The target was a winged helix DNA-binding domain-containing protein from Bacillota: MKGYQIQEAFCSKLRLQIISNLISKKLFFTELKNLTNASDGNLSVQLKKLEGWEYIKSEKKLINGKGVTQYQITETGIKQFEEYVVFLESVIADKDNDIQ

The starting design was an 80-residue minibinder: SMMSNKVIKTIIKKLETLLKKLKGGDFGKNDKLYKQAKKTLKILLKILRKITGLDGEEEEEEDDDDDDDDDDDDDEEEEE

Predicted starting complex, target first:
């Protein structure tokens, strides 16, 4: 796919925050909520979109008798994040330059 | 593990270079891609610096007061 999609996943502020926070470690839903200041509903919707694109995956865990959901970025999500950085580089170079 | 701190620090340097090019370029301030790129770079840098422990270092990025034009990113087109 070309950069014309502008990597739709990264055009949302909330989705950008989710991906970036997951780049180095797994996080629970409540941790993501605190980091993003999102509502439960909006966060849940965006996580579901990212999971549907296979950029993240979730795992249900039992901690102290309570079911909690932990999220982790996938290899696909990491590759897409890296491609997004490359995309930003190309956009800025095209606008800034006199490139033929 | 996912992405190592070494790799993340390399990305931080790339993003810092891009932000400097964006600020030094002759871009239209109403250009949608320019606005999105600037916002994206600032968000990424803030988060990645925090993850790698670089958020305590002084950089020229500390709130140049560019937040006064709340970009309307919360028009919630995506809540459904």

All structures and effects on binding described here were predicted by a model, and none was measured.

The site lay mainly along two target helices. Binder helix 1 met target I23, V85, L88, E89 and I92, while helix 2 covered the target face from K13 to N21 and the aromatic residues F81 and Y84. The binder's N-terminus rested against the target loop S24–K26, and its long acidic tail reached target K49. Each trial mutated the best binder so far, called the parent sequence.

## Trial 1: Both helices

The mutations were I11→M, L22→Q, T40→I and L48→I. Binder L22 had touched target I92, and T40 had met target L16 and hydrogen-bonded to Y84; the other two only grazed the surface around target F81. Predicted affinity fell sharply, and no reliable pose emerged. Lost hydrophobic contact at position 22 or crowding at 40 could have contributed, but neither was tested alone.

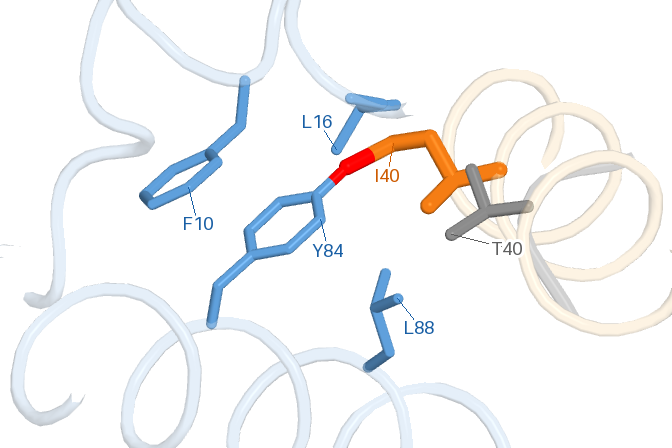
T40→I, with the old side chain in gray, the new one in orange, and target F10, L16, Y84 and L88 in blue. The close-ups each come from a single predicted structure, whose polar contacts are dashed; the discussion ignores those that don't recur across predictions.

## Trial 2: The middle of helix 2

L44→M replaced a leucine lying against target L16 and F81. The mutation was predicted to stabilize the complex and entered the parent sequence. Methionine kept both partners and added target Y84, while binder I11 settled against F81. The longer, unbranched side chain probably fitted this aromatic patch more closely.

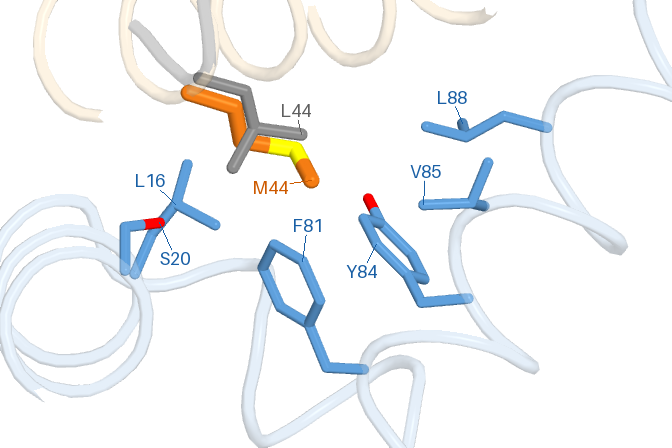
L44→M among target L16, F81 and Y84.

## Trial 3: Two tail glutamates

E76→D and E77→D shortened two tail residues, of which only the first had brushed target N42 and Q46. Predicted affinity was essentially unchanged, and the parent sequence stood. Neither aspartate found a lasting partner, consistent with a mobile tail.

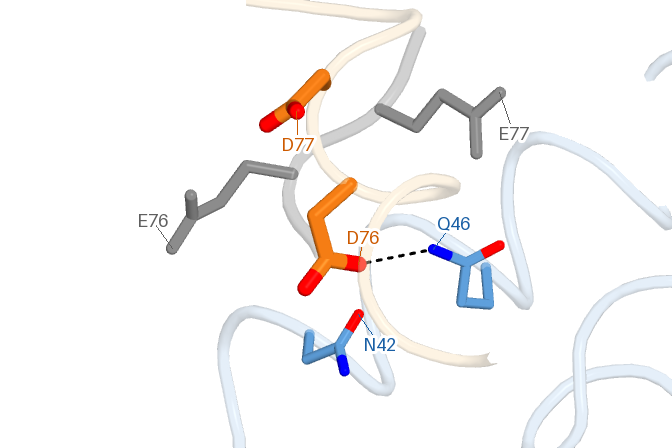
E76→D and E77→D near target N42 and Q46, with the old binder superimposed on the new pose.

## Trial 4: Positions 22 and 78

L22→Y and E78→D altered residues that, in this parent, lightly touched target I92 and K49, respectively. The predicted effect was negative, and both were dropped. Tyrosine lay against I92 and hydrogen-bonded to the backbone of target L88, while the aspartate had no partner. The ring may have fitted awkwardly, although the contacts gave no clear explanation.

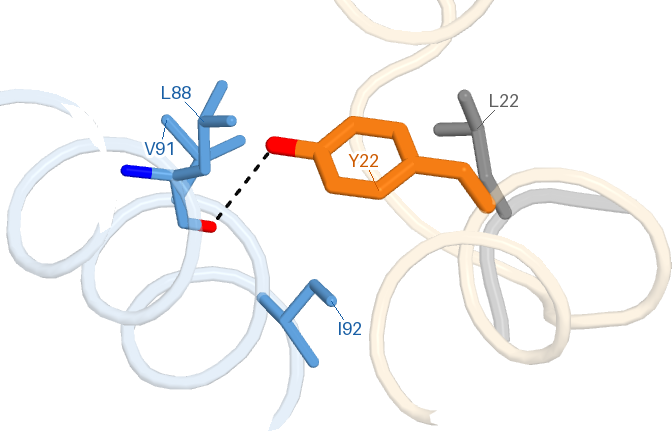
L22→Y beside target L88, V91 and I92.

## Trial 5: Four larger side chains

This trial combined M2→Y, K14→R, F27→W and A37→V. Binder M2 had lain on the target's S24–K26 loop, K14 on its V85 and F27 on its K95; A37 had no steady partner. The variant was expected to be a stronger binder and became the parent sequence.

R14 formed a salt bridge with target E89, and V37 reached target L88 and I92. W27 retained target K95, whereas Y2 kept only target S24. The new charge pair and added hydrophobic packing were plausible causes, though their shares could not be separated.

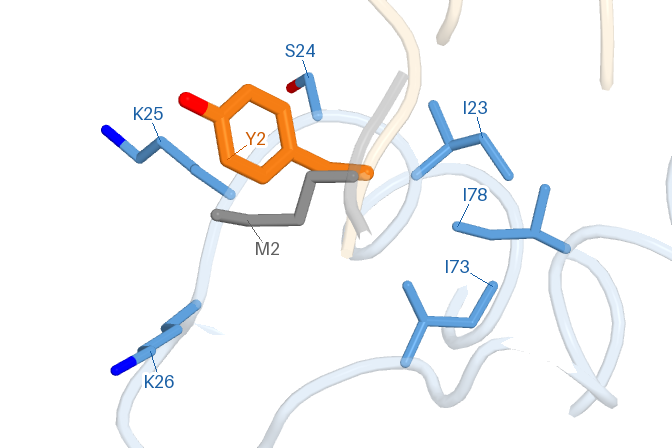
M2→Y beside target I23, S24, K25 and K26.

## Trial 6: Position 21

K21→M removed the charge from a helix 1 residue touching target I92. The predicted effect was neutral, so lysine stayed. Methionine made the same contact, suggesting that the hydrocarbon portion of lysine already supplied the packing available there.

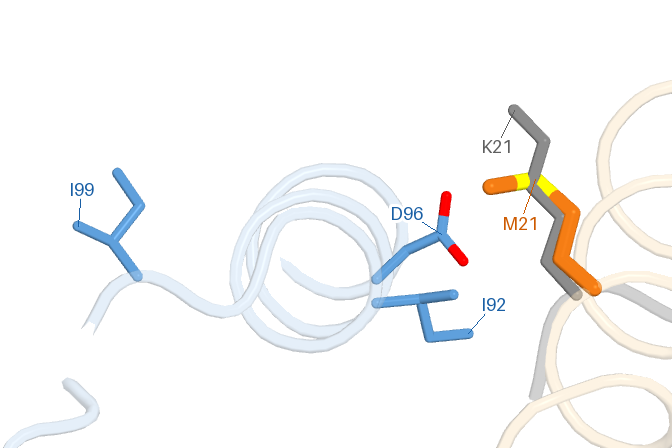
K21→M near target I92, D96 and I99.

## Trial 7: Positions 14 and 48

R14→K reverted the arginine paired with target E89, and L48→I changed a leucine that skimmed target S20, I23 and F81. Together they were expected to reduce affinity and were not kept. Lysine returned to target V85 without the salt bridge, and binder L18 and V37 lost target L88. Closer contact between the isoleucine and target I23 and F81 apparently did not compensate.

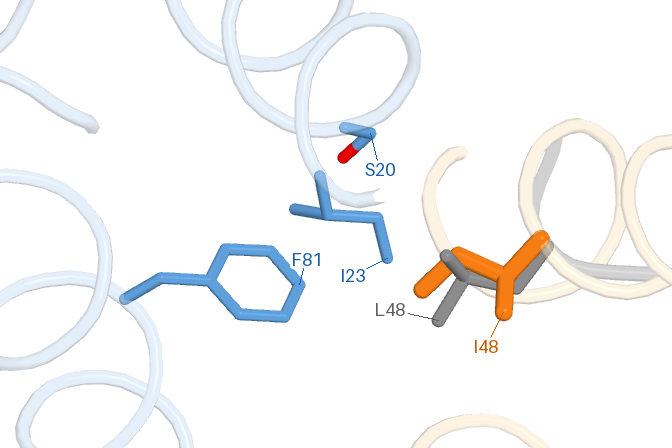
L48→I facing target S20, I23 and F81.

## Trial 8: Along the whole chain

The mutations were S1→W, R14→D, I43→Q and D74→Y. Binder S1 had grazed the region around target Q72, R14 had paired with target E89, I43 had covered target K13 and L16, and D74 had been free. Predicted affinity dropped steeply, and the variant, which could not be placed reliably, was discarded. Aspartate probably repelled E89, and glutamine may have been too polar for L16.

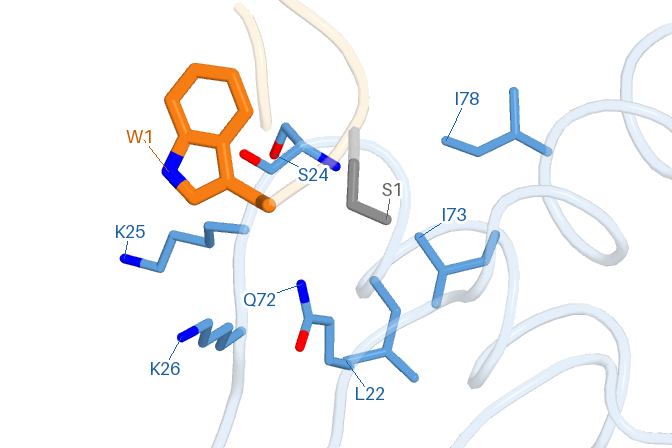
S1→W near target K26, Q72, I73 and I78, with the variant superimposed on the earlier pose.

## Trial 9: Position 51

I51→K put a charge on a helix 2 residue touching target N21. It was predicted to destabilize the complex, so isoleucine remained. Lysine contacted target S24 instead, and the binder shifted. Its D31 gained a salt bridge to target K95, but its L15, V37 and T40 lost target V85, I92 and L16, respectively. That lost packing likely outweighed the new contacts.

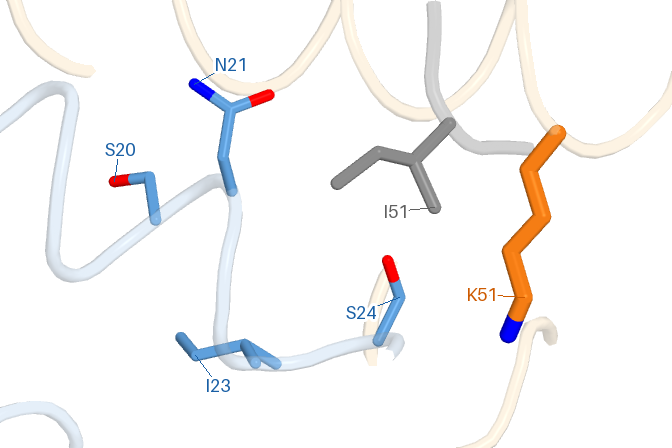
I51→K near target S20, N21, I23 and S24.

## Trial 10: The connecting loop and helix 2

G25→L gave a side chain to a loop position without target contacts, and T40→A trimmed a residue lying on target L16 and Y84. Predicted affinity rose, and both mutations joined the parent sequence. Leucine reached target K95, D96 and I99, while alanine still touched Y84. The extended interface was a likely source of the gain, though neither mutation was isolated; the threonine hydroxyl appeared dispensable.

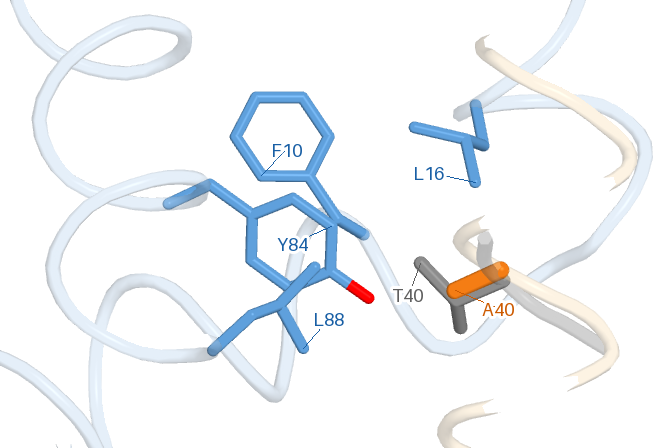
T40→A beside target F10, L16, Y84 and L88.

## Trial 11: Positions 3, 25, 39 and 43

M3→I, L25→V, K39→P and I43→F came together. Binder M3 had contacted target I23, I78 and E82, and L25 target K95, D96 and I99. Binder K39 and I43 had shared target K13, with I43 also reaching L16. The predicted effect was strongly negative, and none was retained.

Each new residue lost a target partner: E82, K95, K13 and L16, respectively. The backbone hydrogen bond to target I23 survived, but that from binder D26 to target K95 did not. Proline, which lacks an amide hydrogen, may also have disrupted helix 2.

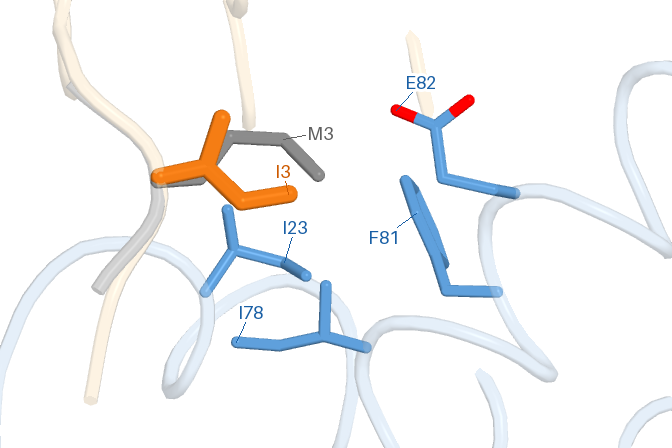
M3→I among target I23, I78, F81 and E82.

## Trial 12: Positions 18 and 73

L18→V shortened a residue spanning target L88, E89 and I92, and D73→S changed an unengaged tail position. Predicted affinity held about level, and the parent sequence was kept. Serine stayed free and valine lost L88, but binder M44 picked up that contact, perhaps offsetting the loss.

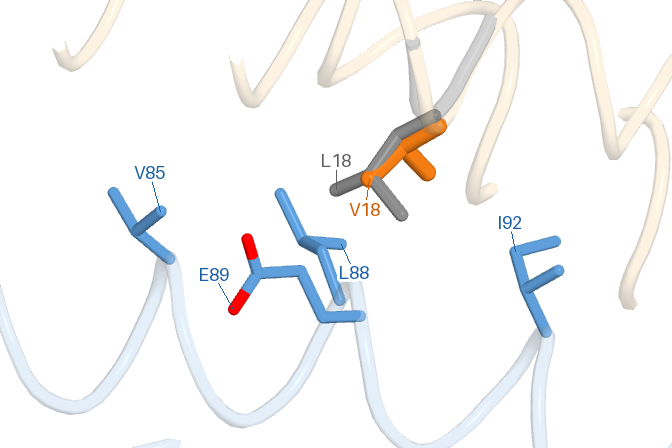
L18→V against target V85, L88, E89 and I92.

## Trial 13: A shift in charge

The mutations were Y2→R, L48→K, D73→N and E76→R. In this parent, Y2 had covered target S24–K26 and hydrogen-bonded to Q72, L48 had brushed target S20, I23 and F81, and both tail residues had been free. The variant was expected to be a weaker binder and was set aside. R2 held only target S24, the other new residues made no stable contact, and binder I47 lost target Q17 and N21. Charged side chains probably replaced the packing at positions 2 and 48 poorly.

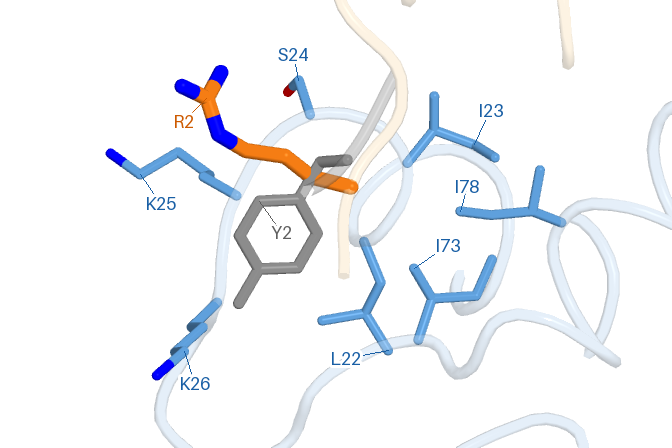
Y2→R beside target I23, S24, K25 and K26.

## Trial 14: Positions 73 and 79

D73→E and E79→D exchanged acids at tail positions lacking steady partners. Expected affinity scarcely changed, and neither was adopted. E73 grazed target N42 and Q46, and D79 formed a salt bridge with target K49. An exposed charge pair on a flexible tail presumably offered little net benefit.

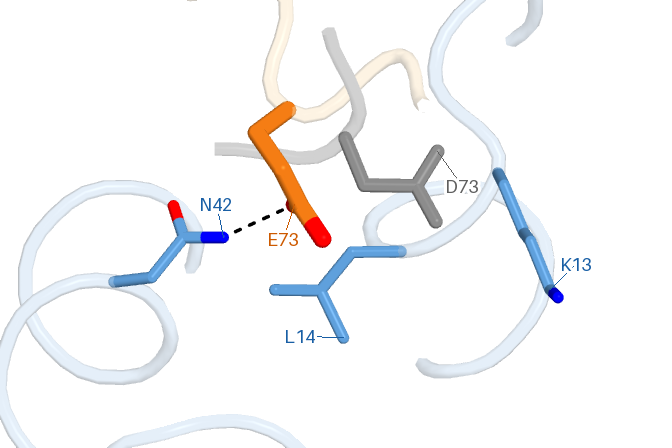
D73→E near target K13, L14 and N42.

## Trial 15: The end of helix 1 and the tail

L18→I, K21→D and L22→F altered residues gathered around target I92, while D74→E lengthened one touching target N42. Predicted affinity fell, leaving the parent sequence in place. I18 and F22 kept their predecessors' partners, but D21 hardly reached I92 and E74 left N42. Aspartate's short side chain, or a poorer fit of the reshaped hydrophobic residues, may have been responsible.

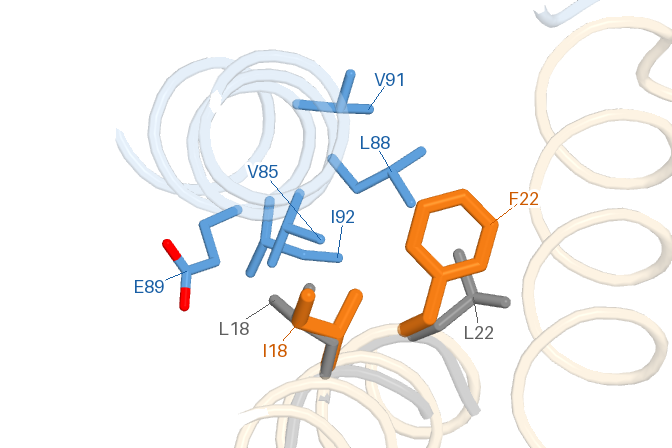
L18→I and L22→F along target L88, E89, V91 and I92.

## Trial 16: Positions 74 and 79

D74→E was next paired with E79→D; of the old residues, only D74 had a partner, target N42. The complex was predicted to be about as stable as before, and the pair was not carried forward. Neither new residue held the target. The N42 contact thus seemed expendable, pointing to helix 1 as the source of the preceding loss.

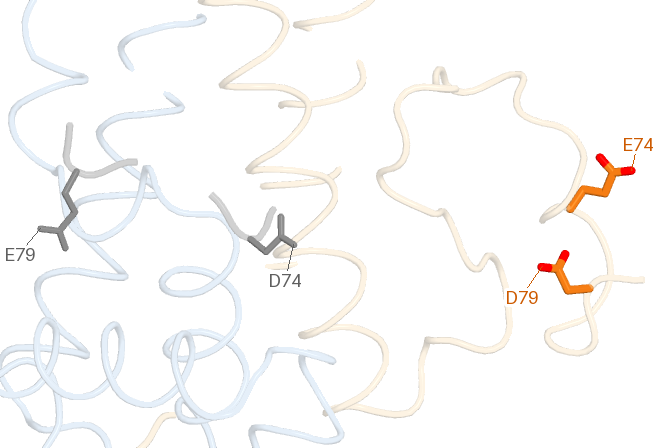
D74→E and E79→D, with the old binder superimposed on the new pose and no target residue near enough to draw.

## Trial 17: Positions 44 and 78

M44→K replaced the methionine nestled among target L16, F81 and Y84, and E78→D shortened a free tail residue. The pair was expected to reduce affinity and was rejected. Lysine retained only Y84, probably because its charge was ill suited to the nonpolar patch. New contacts from binder L41, L48 and D78 to target L88, F81 and V45, respectively, apparently fell short of compensating.

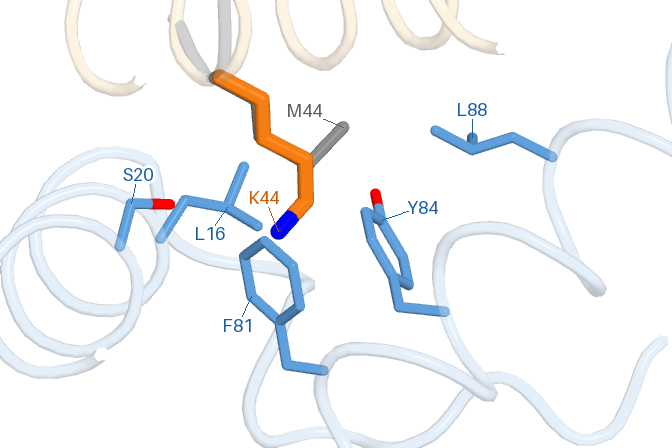
M44→K among target L16, F81 and Y84.

## The final design and the target's preferences

The best design came from trial 10 and carried M2→Y, K14→R, G25→L, F27→W, A37→V, T40→A and L44→M. It was expected to be a far stronger binder than the start.

Its sequence was: SYMSNKVIKTIIKRLETLLKKLKGLDWGKNDKLYKQVKKALKIMLKILRKITGLDGEEEEEEDDDDDDDDDDDDDEEEEE

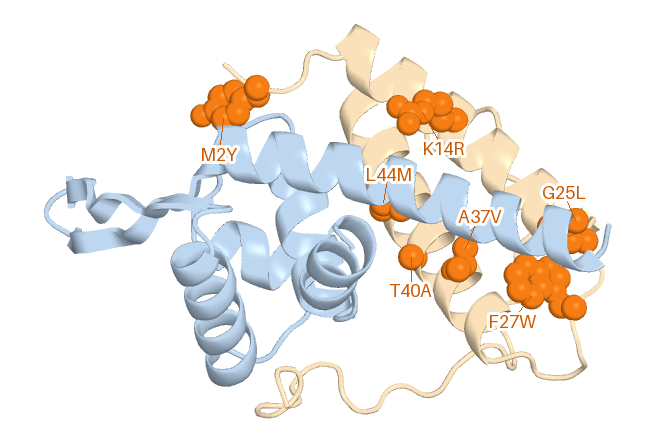
The final complex, with the target pale blue, the binder pale orange and side chains that differ from the start as orange spheres.

The predictions favored a broad hydrophobic face. Binder M44 fitted target L16, F81 and Y84, flanked by small A40 and nonpolar I43 and I47. Binder L15, L18, L22 and V37 covered the target's V85–I92 ridge, and L25 extended the interface to target I99. At the edges, the favored design used arginine at 14 to pair with target E89, tyrosine at 2 to cover the target loop, and methionine at 3, whose backbone hydrogen-bonded to target I23.

The predictions disfavored lysine at binder position 51, along with combinations that put charges at 2, 44 or 48, proline in helix 2, or other residues in place of R14, L22 or I43. Exchanging acids in the tail made little predicted difference, even when it added a salt bridge.